User: An aspartate on a helix near the start of photoactive yellow protein lies beside a pair of arginines in a modelled nanobody complex. These are the sequences.

Target: MEMIKFGQDDIENAMADMGDAQIDDLAFGAIQLDETGTILAYNAAEGELTGRSPQDVIGKNFFKDIAPCTDTEEFGGRFREGVANGDLNAMFEYVFDYQMQPTKVKVHMKRAITGDSYWIFVKRV

Starting nanobody: QVQLVESGGGLVQPGRSLRLSCAASGYTVSRRIMAWYRQAPGKQRELVASITGDGSTKYADSVKGRFTISRDNGKNTVYLQMNSLKPEDTAVYYCNVKGSPYWGQGTQVTVSS

Backbone model:
Amino acid sequence: MEMIKFGQDDIENAMADMGDAQIDDLAFGAIQLDETGTILAYNAAEGELTGRSPQDVIGKNFFKDIAPCTDTEEFGGRFREGVANGDLNAMFEYVFDYQMQPTKVKVHMKRAITGDSYWIFVKRV
Amino acid sequence: QVQLVESGGGLVQPGRSLRLSCAASGYTVSRRIMAWYRQAPGKQRELVASITGDGSTKYADSVKGRFTISRDNGKNTVYLQMNSLKPEDTAVYYCNVKGSPYWGQGTQVTVSS
């Protein structure tokens, strides 16, 4: 498997055929959401960053249940706008702090190839 | 390669039951939300039921109380028990790993007197 880098241009294509084991091998966090924020996938790197088990969060709502610190215009608002426009590709910095040590991260939001789901990639800065 | 293979469809009379199966290979589904969709002729595909890895379920209003989704992670398989079938349940039923491009080819369910 080629090394996949945070923020690479074609990351949604690279993700399309990956199973959970391959996604867990990424050096950065990867979260897949549906249009309402329901978690469809959540990798090991994100779990280590946030102290959460991937098994425990899939099916829960990212903004309401798992990361309410992201239910802001700067994060959740960007996500919702991208969903409404049918096109999401945003990169910005954020601080995750819900039930964890406050951690500054770089976030890359990208619409998935399937079109009805969205990736959130996360790395520490 | 990933394959999802649906089975268990058929022609049945109203009020009868069918049980659909979706067997996955090349992909371990135990951690994923699995879903059944259906598409009737001339209509858009609609979500029928979904189930999380830990067994939490959701259903379309039109099938609540009649359909039950379940999973057997040891067999990498998802089921749809369809009771009290009605003519409006006639459709091709598809299995999907939510958030992935992986779909089965579908199994036809026809409910007719």

How do they meet?

Advisor: That aspartate is the target's Asp20, counting sequentially along each chain rather than by an antibody scheme. The binder's CDR1 loop forms salt bridges to it through Arg31 and Arg32, while CDR3 touches the target's Gln32 and Thr114. All structures and binding effects here are computed, and none is measured. Each design mutates the working design, meaning the best binder so far, and is compared with it.

User: What happens with threonine in place of Ile33 and histidine in place of Gly99?

Advisor: The result is a large predicted loss. Binder Ile33, in CDR1, rests against the target's Ile58, and the backbone of Gly99, in CDR3, hydrogen-bonds to the target's Gln32. The mutations make one position more polar and the other bulkier. The mutant has no reliable placement on the target, and either change could be responsible.

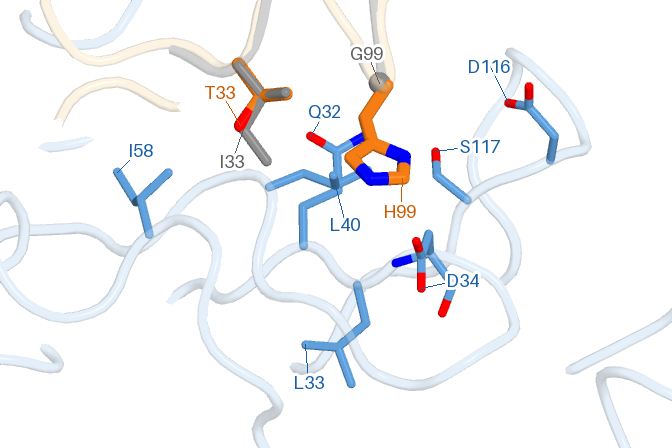
Histidine for Gly99 and threonine for Ile33 near target Gln32, Leu40 and Ile58, with old side chains gray, new ones orange and target residues blue. Each close-up shows one of several predicted models, with close polar atoms joined by dashes; the text goes by what most predictions agree on, which may be fewer bonds.

User: And lysine in place of Arg32?

Advisor: Predicted affinity decreases sharply. Arginine here pairs with the target's Asp20, and with lysine no dependable complex emerges. The charge is the same, so arginine's reach and its broad, hydrogen-bonding guanidinium group may matter in this setting.

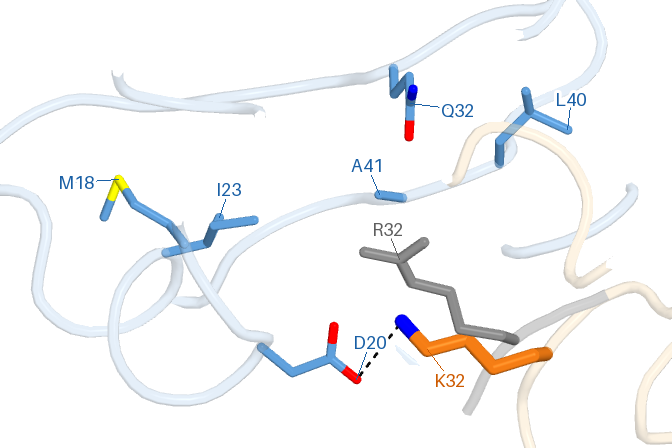
Lysine for Arg32, with target Asp20, Ile23 and Leu40.

User: How about histidine in place of Arg31 with lysine in place of Gly99?

Advisor: That is a much poorer predicted binder. Arg31 forms salt bridges with the target's Asp20 and Asp24 and lies against Gln55 and Ile58. Histidine is shorter and mostly neutral, while lysine adds a long chain where glycine has none. The binding position becomes uncertain, and the two effects cannot be separated.

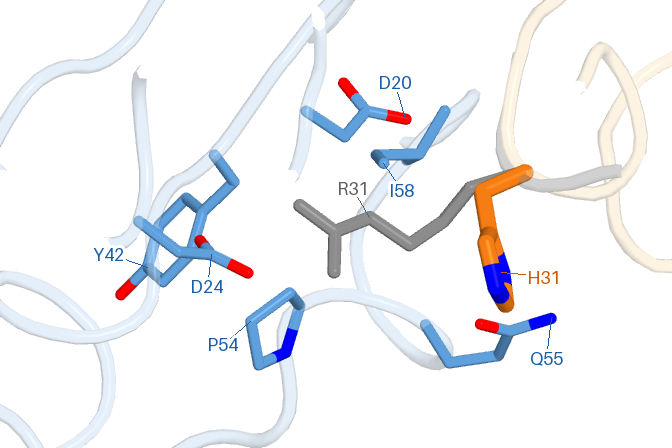
Histidine for Arg31, with target Asp20, Asp24 and Gln55.

User: What about lysine in place of both Tyr27 and Arg31?

Advisor: Predicted affinity decreases. Binder Tyr27, in CDR1, loses the ring that sits against the target's Gly19, and position 31 keeps its charge but loses its guanidinium. The model cannot place this mutant with confidence, so neither mutation can be singled out.

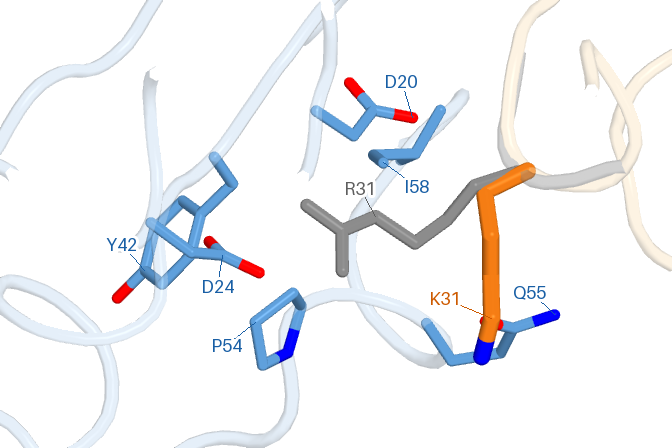
Lysine for Arg31, with target Asp20, Asp24 and Tyr42.

User: Suppose there is only leucine in place of Gly99.

Advisor: This alone brings a large predicted loss, with no trustworthy arrangement of the two proteins. Gly99 reaches the strand residue Gln32 of the target with its backbone. A side chain may crowd that close approach, or prevent a loop shape that glycine adopts easily.

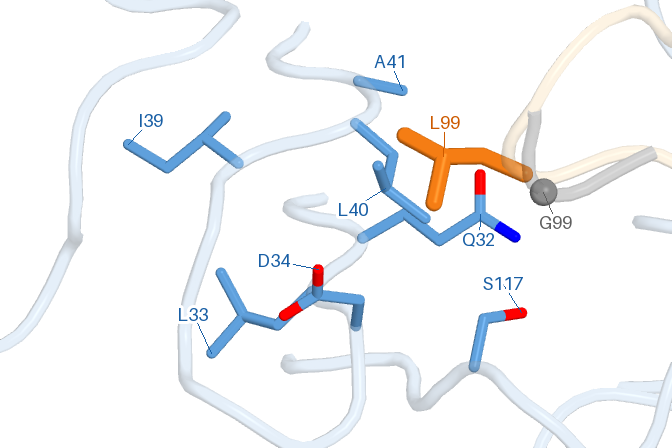
Leucine for Gly99, with target Gln32, Leu40 and Ala41.

User: And tyrosine in place of both Arg31 and Gly99?

Advisor: The design is a far poorer predicted binder. It removes the positive charge facing the target's aspartates and puts a ring where the binder's backbone meets the target's Gln32. Either could explain why no convincing complex forms.

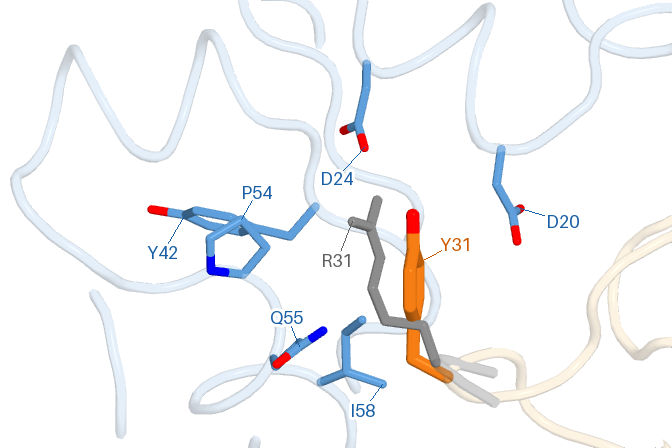
Tyrosine for Arg31, with target Asp20, Asp24 and Ile58.

User: What does glutamate in place of Tyr27 do, together with tryptophan in place of Gly99?

Advisor: Predicted affinity decreases steeply, and the docking is again unresolved. Glutamate trades the ring on the target's Gly19 for a negative charge near an acidic patch. Tryptophan fits the pattern of trouble with side chains at binder position 99, though its share is unknown. The starting nanobody remains the working design.

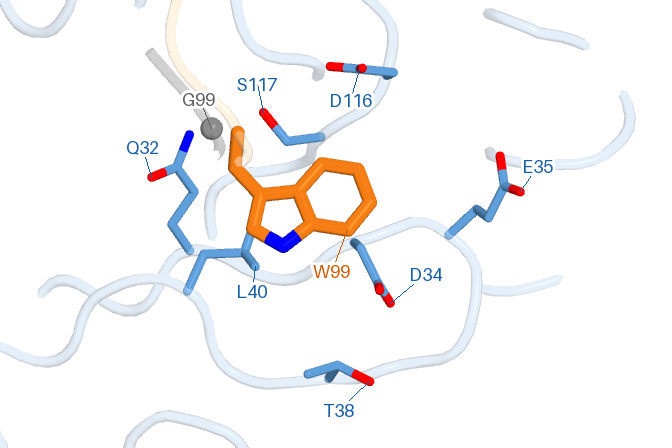
Tryptophan for Gly99, with target Gln32, Asp34 and Leu40.

User: How does isoleucine in place of Thr28 fare with asparagine in place of Arg32?

Advisor: The pair gives a predicted gain and becomes the working design. Binder Thr28, in CDR1, only grazes the target's Asp20, whereas Ile28 packs against it and hydrogen-bonds to it through the backbone. Asn32 holds the same aspartate by a hydrogen bond instead of a salt bridge.

Nearby contacts rearrange. Binder Gly26 gains a backbone-to-backbone hydrogen bond with Asp20, Arg31 gives up its Asp20 salt bridge and bonds to the backbone of the target's Tyr42, and Pro101 reaches the target's Ile113. Binder Tyr27 and Ile33 lose their packing on Gly19 and Ile58.

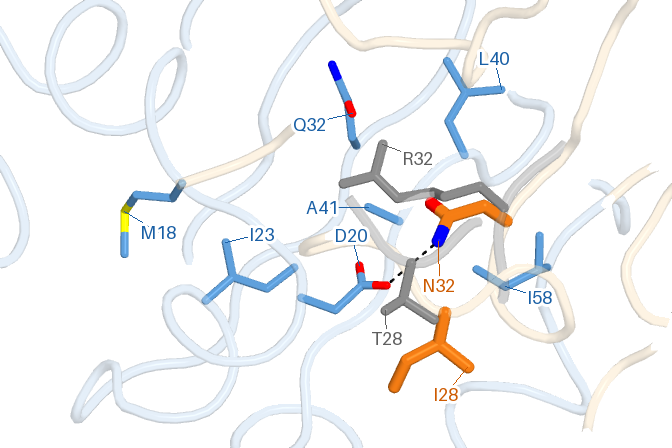
Asparagine for Arg32 and isoleucine for Thr28, with target Asp20, Ile23 and Leu40.

User: What if arginine goes back in place of Asn32?

Advisor: Predicted affinity increases, and this is the new working design. The hydrogen bond to the target's Asp20 becomes a salt bridge again, plausibly a firmer hold on a carboxylate. The binder now differs from the start only by Ile28, which isolates that mutation as a predicted gain.

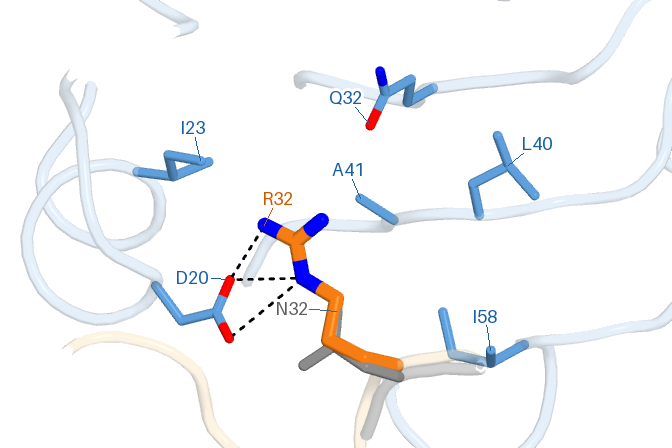
Arginine for Asn32, with target Asp20, Gln32 and Ala41.

User: And valine in place of Ile33?

Advisor: It makes a poorer predicted binder. Ile33 brushes the target's Leu40, Ile58 and their neighbours. The shorter valine packs on Leu40, but the binder shifts. Its Tyr27 now engages the target's Asp20 and its Arg32 bonds to the Leu40 backbone, while Gly26 and Ile28 let go of Asp20. The new contacts apparently do not repay that loss.

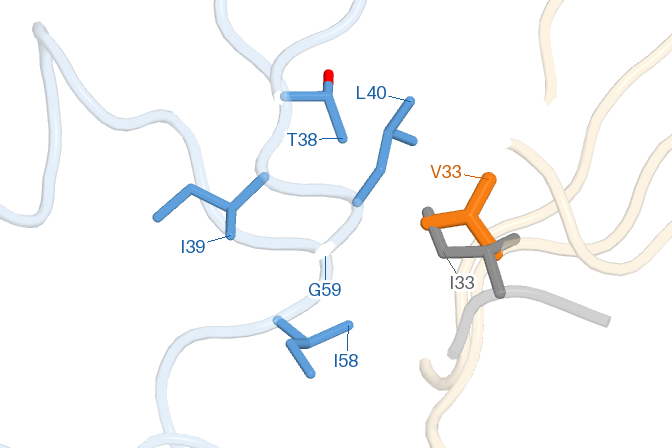
Valine for Ile33, with target Thr38, Leu40 and Ile58.

User: What about tyrosine in place of Arg31, by itself?

Advisor: The predicted loss is large. Arg31 has a salt bridge to the target's Asp24 and a hydrogen bond to the Tyr42 backbone. Tyrosine makes neither, lying instead against the target's Pro54, Gln55 and Ile58. The binder moves, gaining contacts with the target's Leu40, and Gly26 and Ile28 again release Asp20. Arginine's polar contacts seem to help position the whole loop.

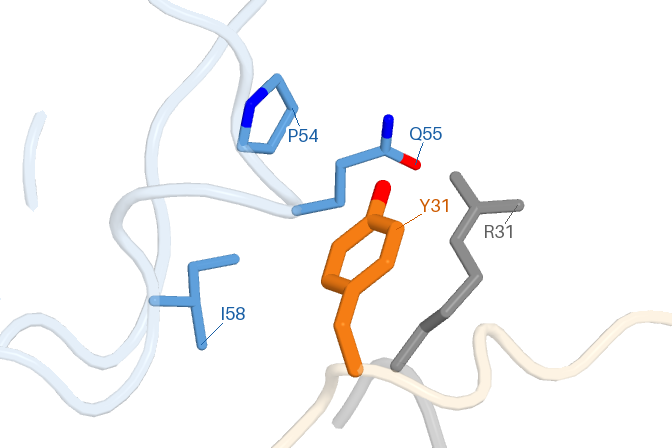
Tyrosine for Arg31, with target Pro54, Gln55 and Ile58.

User: How does arginine in place of Lys98 do?

Advisor: Predicted affinity decreases. Binder Lys98, in CDR3, only skims the target's Gln32 and Leu40, while arginine packs on Leu40 and forms a salt bridge with the target's Asp34. Those contacts look favorable and do not explain the outcome.

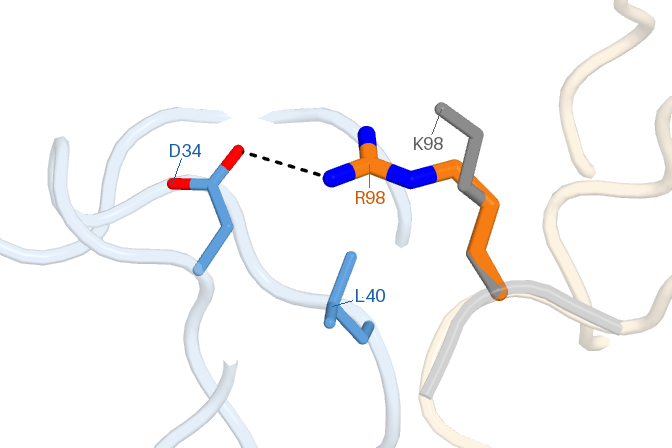
Arginine for Lys98, with target Asp34 and Leu40.

User: And glycine in place of Ser100 with asparagine in place of Tyr102?

Advisor: This is a better predicted binder, and both CDR3 mutations join the working design. Position 100 has only a light touch on the target's Thr114 before and after. Binder Tyr102 hydrogen-bonds to the target's Asp17, whereas Asn102 bonds to the backbone of Ala16. The shorter amide may fit this helix better, or glycine may ease the loop's turn, but neither mutation is tested alone.

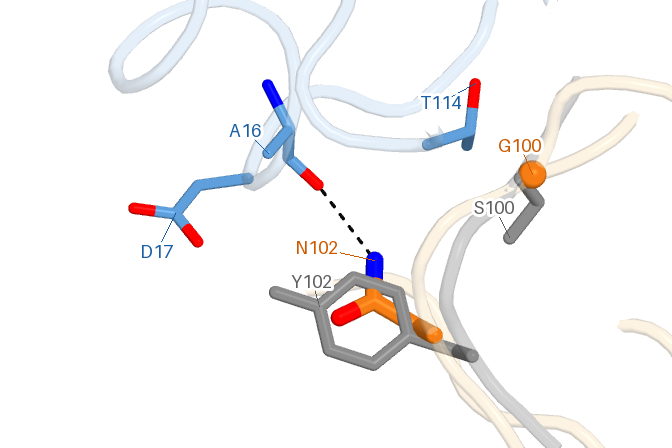
Asparagine for Tyr102 and glycine for Ser100, with target Ala16, Asp17 and Thr114.

User: What follows from tyrosine in place of Ile28 and leucine in place of Gly100?

Advisor: A large predicted loss follows. Tyr28 keeps isoleucine's contacts with the target's Asp20 and adds packing on Ala21, while Leu100 finds no lasting partner. Despite some new CDR1 contacts, binder Pro101 comes off the target's Ala16 and Ile113, and Asn102 loses its bond to Ala16. That suggests a disturbed CDR3, although tyrosine may contribute.

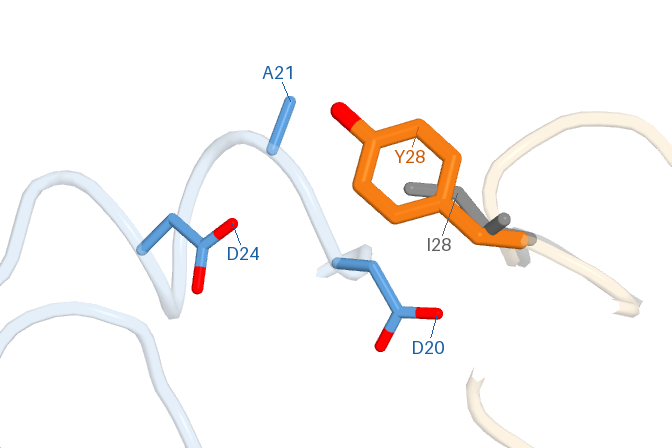
Tyrosine for Ile28, with target Asp20, Ala21 and Asp24.

User: How about glutamate in place of Ile28 with leucine in place of Ile33?

Advisor: Predicted affinity decreases greatly. Glu28 retains the backbone hydrogen bond to the target's Asp20 but loses the packing, and its negative charge may be repelled there. Leu33 settles on the target's Leu40, as valine does. The blame cannot be divided between them.

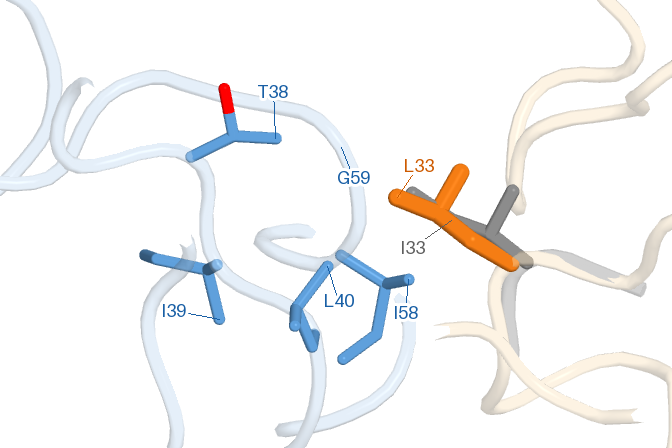
Leucine for Ile33, with target Ile39, Leu40 and Ile58.

User: And histidine in place of Gly100?

Advisor: That makes a much poorer predicted binder. Where glycine just grazes the target's Thr114, histidine hydrogen-bonds to the backbone of the target's Ala16, and binder Asn102 loses its own bond there. Added packing by binder Arg31 and Lys98 does not compensate. Together with the leucine result, this suggests that bulk at position 100 unsettles its neighbours.

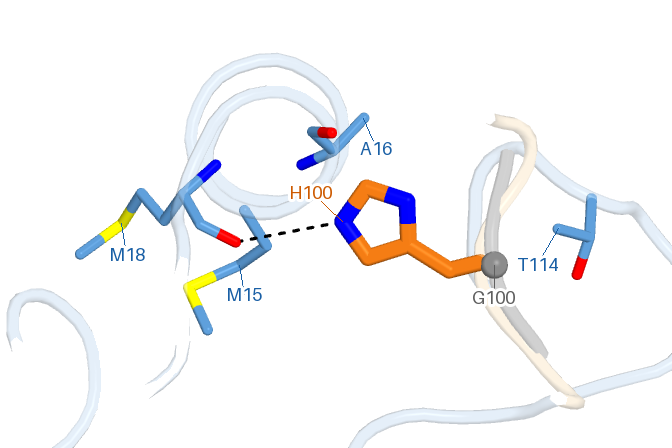
Histidine for Gly100, with target Ala16, Met18 and Thr114.

User: What about leucine in place of Tyr27 and proline in place of Arg32?

Advisor: They produce a large predicted loss. Tyr27 now has only slight contact with the target's Asp20, but Arg32 supplies a salt bridge to it. Proline cannot make that bridge and also restricts the backbone. With no credible complex to inspect, proline is the likelier cause, though leucine is not cleared.

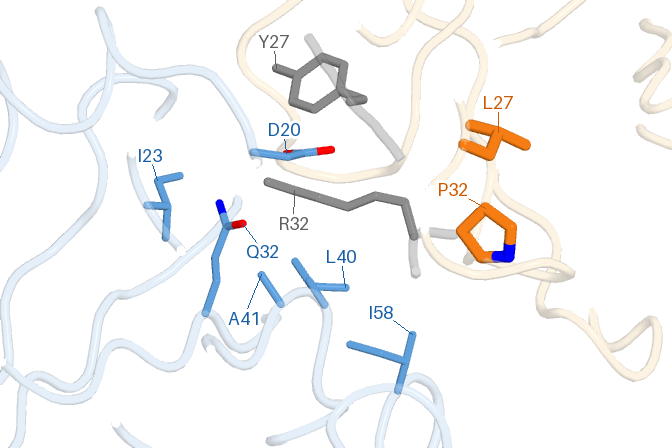
Proline for Arg32 and leucine for Tyr27, with target Asp20, Ile23 and Leu40.

User: Which design comes out best overall?

Advisor: It is the one with isoleucine in place of Thr28, glycine in place of Ser100 and asparagine in place of Tyr102. It is a far better predicted binder than the start, with a confidently modelled interface.

Final nanobody: QVQLVESGGGLVQPGRSLRLSCAASGYIVSRRIMAWYRQAPGKQRELVASITGDGSTKYADSVKGRFTISRDNGKNTVYLQMNSLKPEDTAVYYCNVKGGPNWGQGTQVTVSS

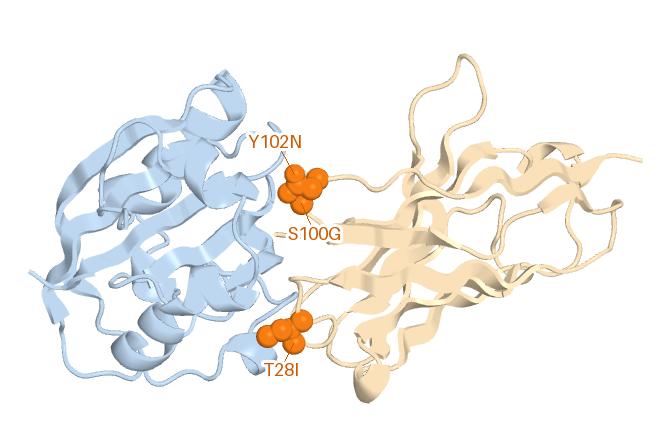
The final complex, with the target pale blue, the binder pale orange and the side chains that differ from the start as orange spheres.

User: So what does this target want from a binder?

Advisor: The predictions favor a CDR1 gathered around the target's Asp20, with backbone hydrogen bonds from Gly26 and Ile28, nonpolar packing from Ile28 and a salt bridge from Arg32. They favor arginine at binder position 31, reaching the target's Asp24 and the Tyr42 backbone, and isoleucine at 33, light though its contacts are.

In CDR3, they favor Gly99, whose backbone meets the target's Gln32, a small residue at 100, and Pro101 against the target's Ala16, Ile113 and Thr114. Asparagine at 102, in company with Gly100, adds a bond to the Ala16 backbone, and lysine is preferred over arginine at 98.

They disfavor bulk at binder positions 99 and 100, substitutes for either CDR1 arginine and, less certainly, acidic side chains near the target's Asp20. Extra contacts often accompany a predicted loss here, especially when they displace the hydrogen bonds to the target's Asp20 or Ala16.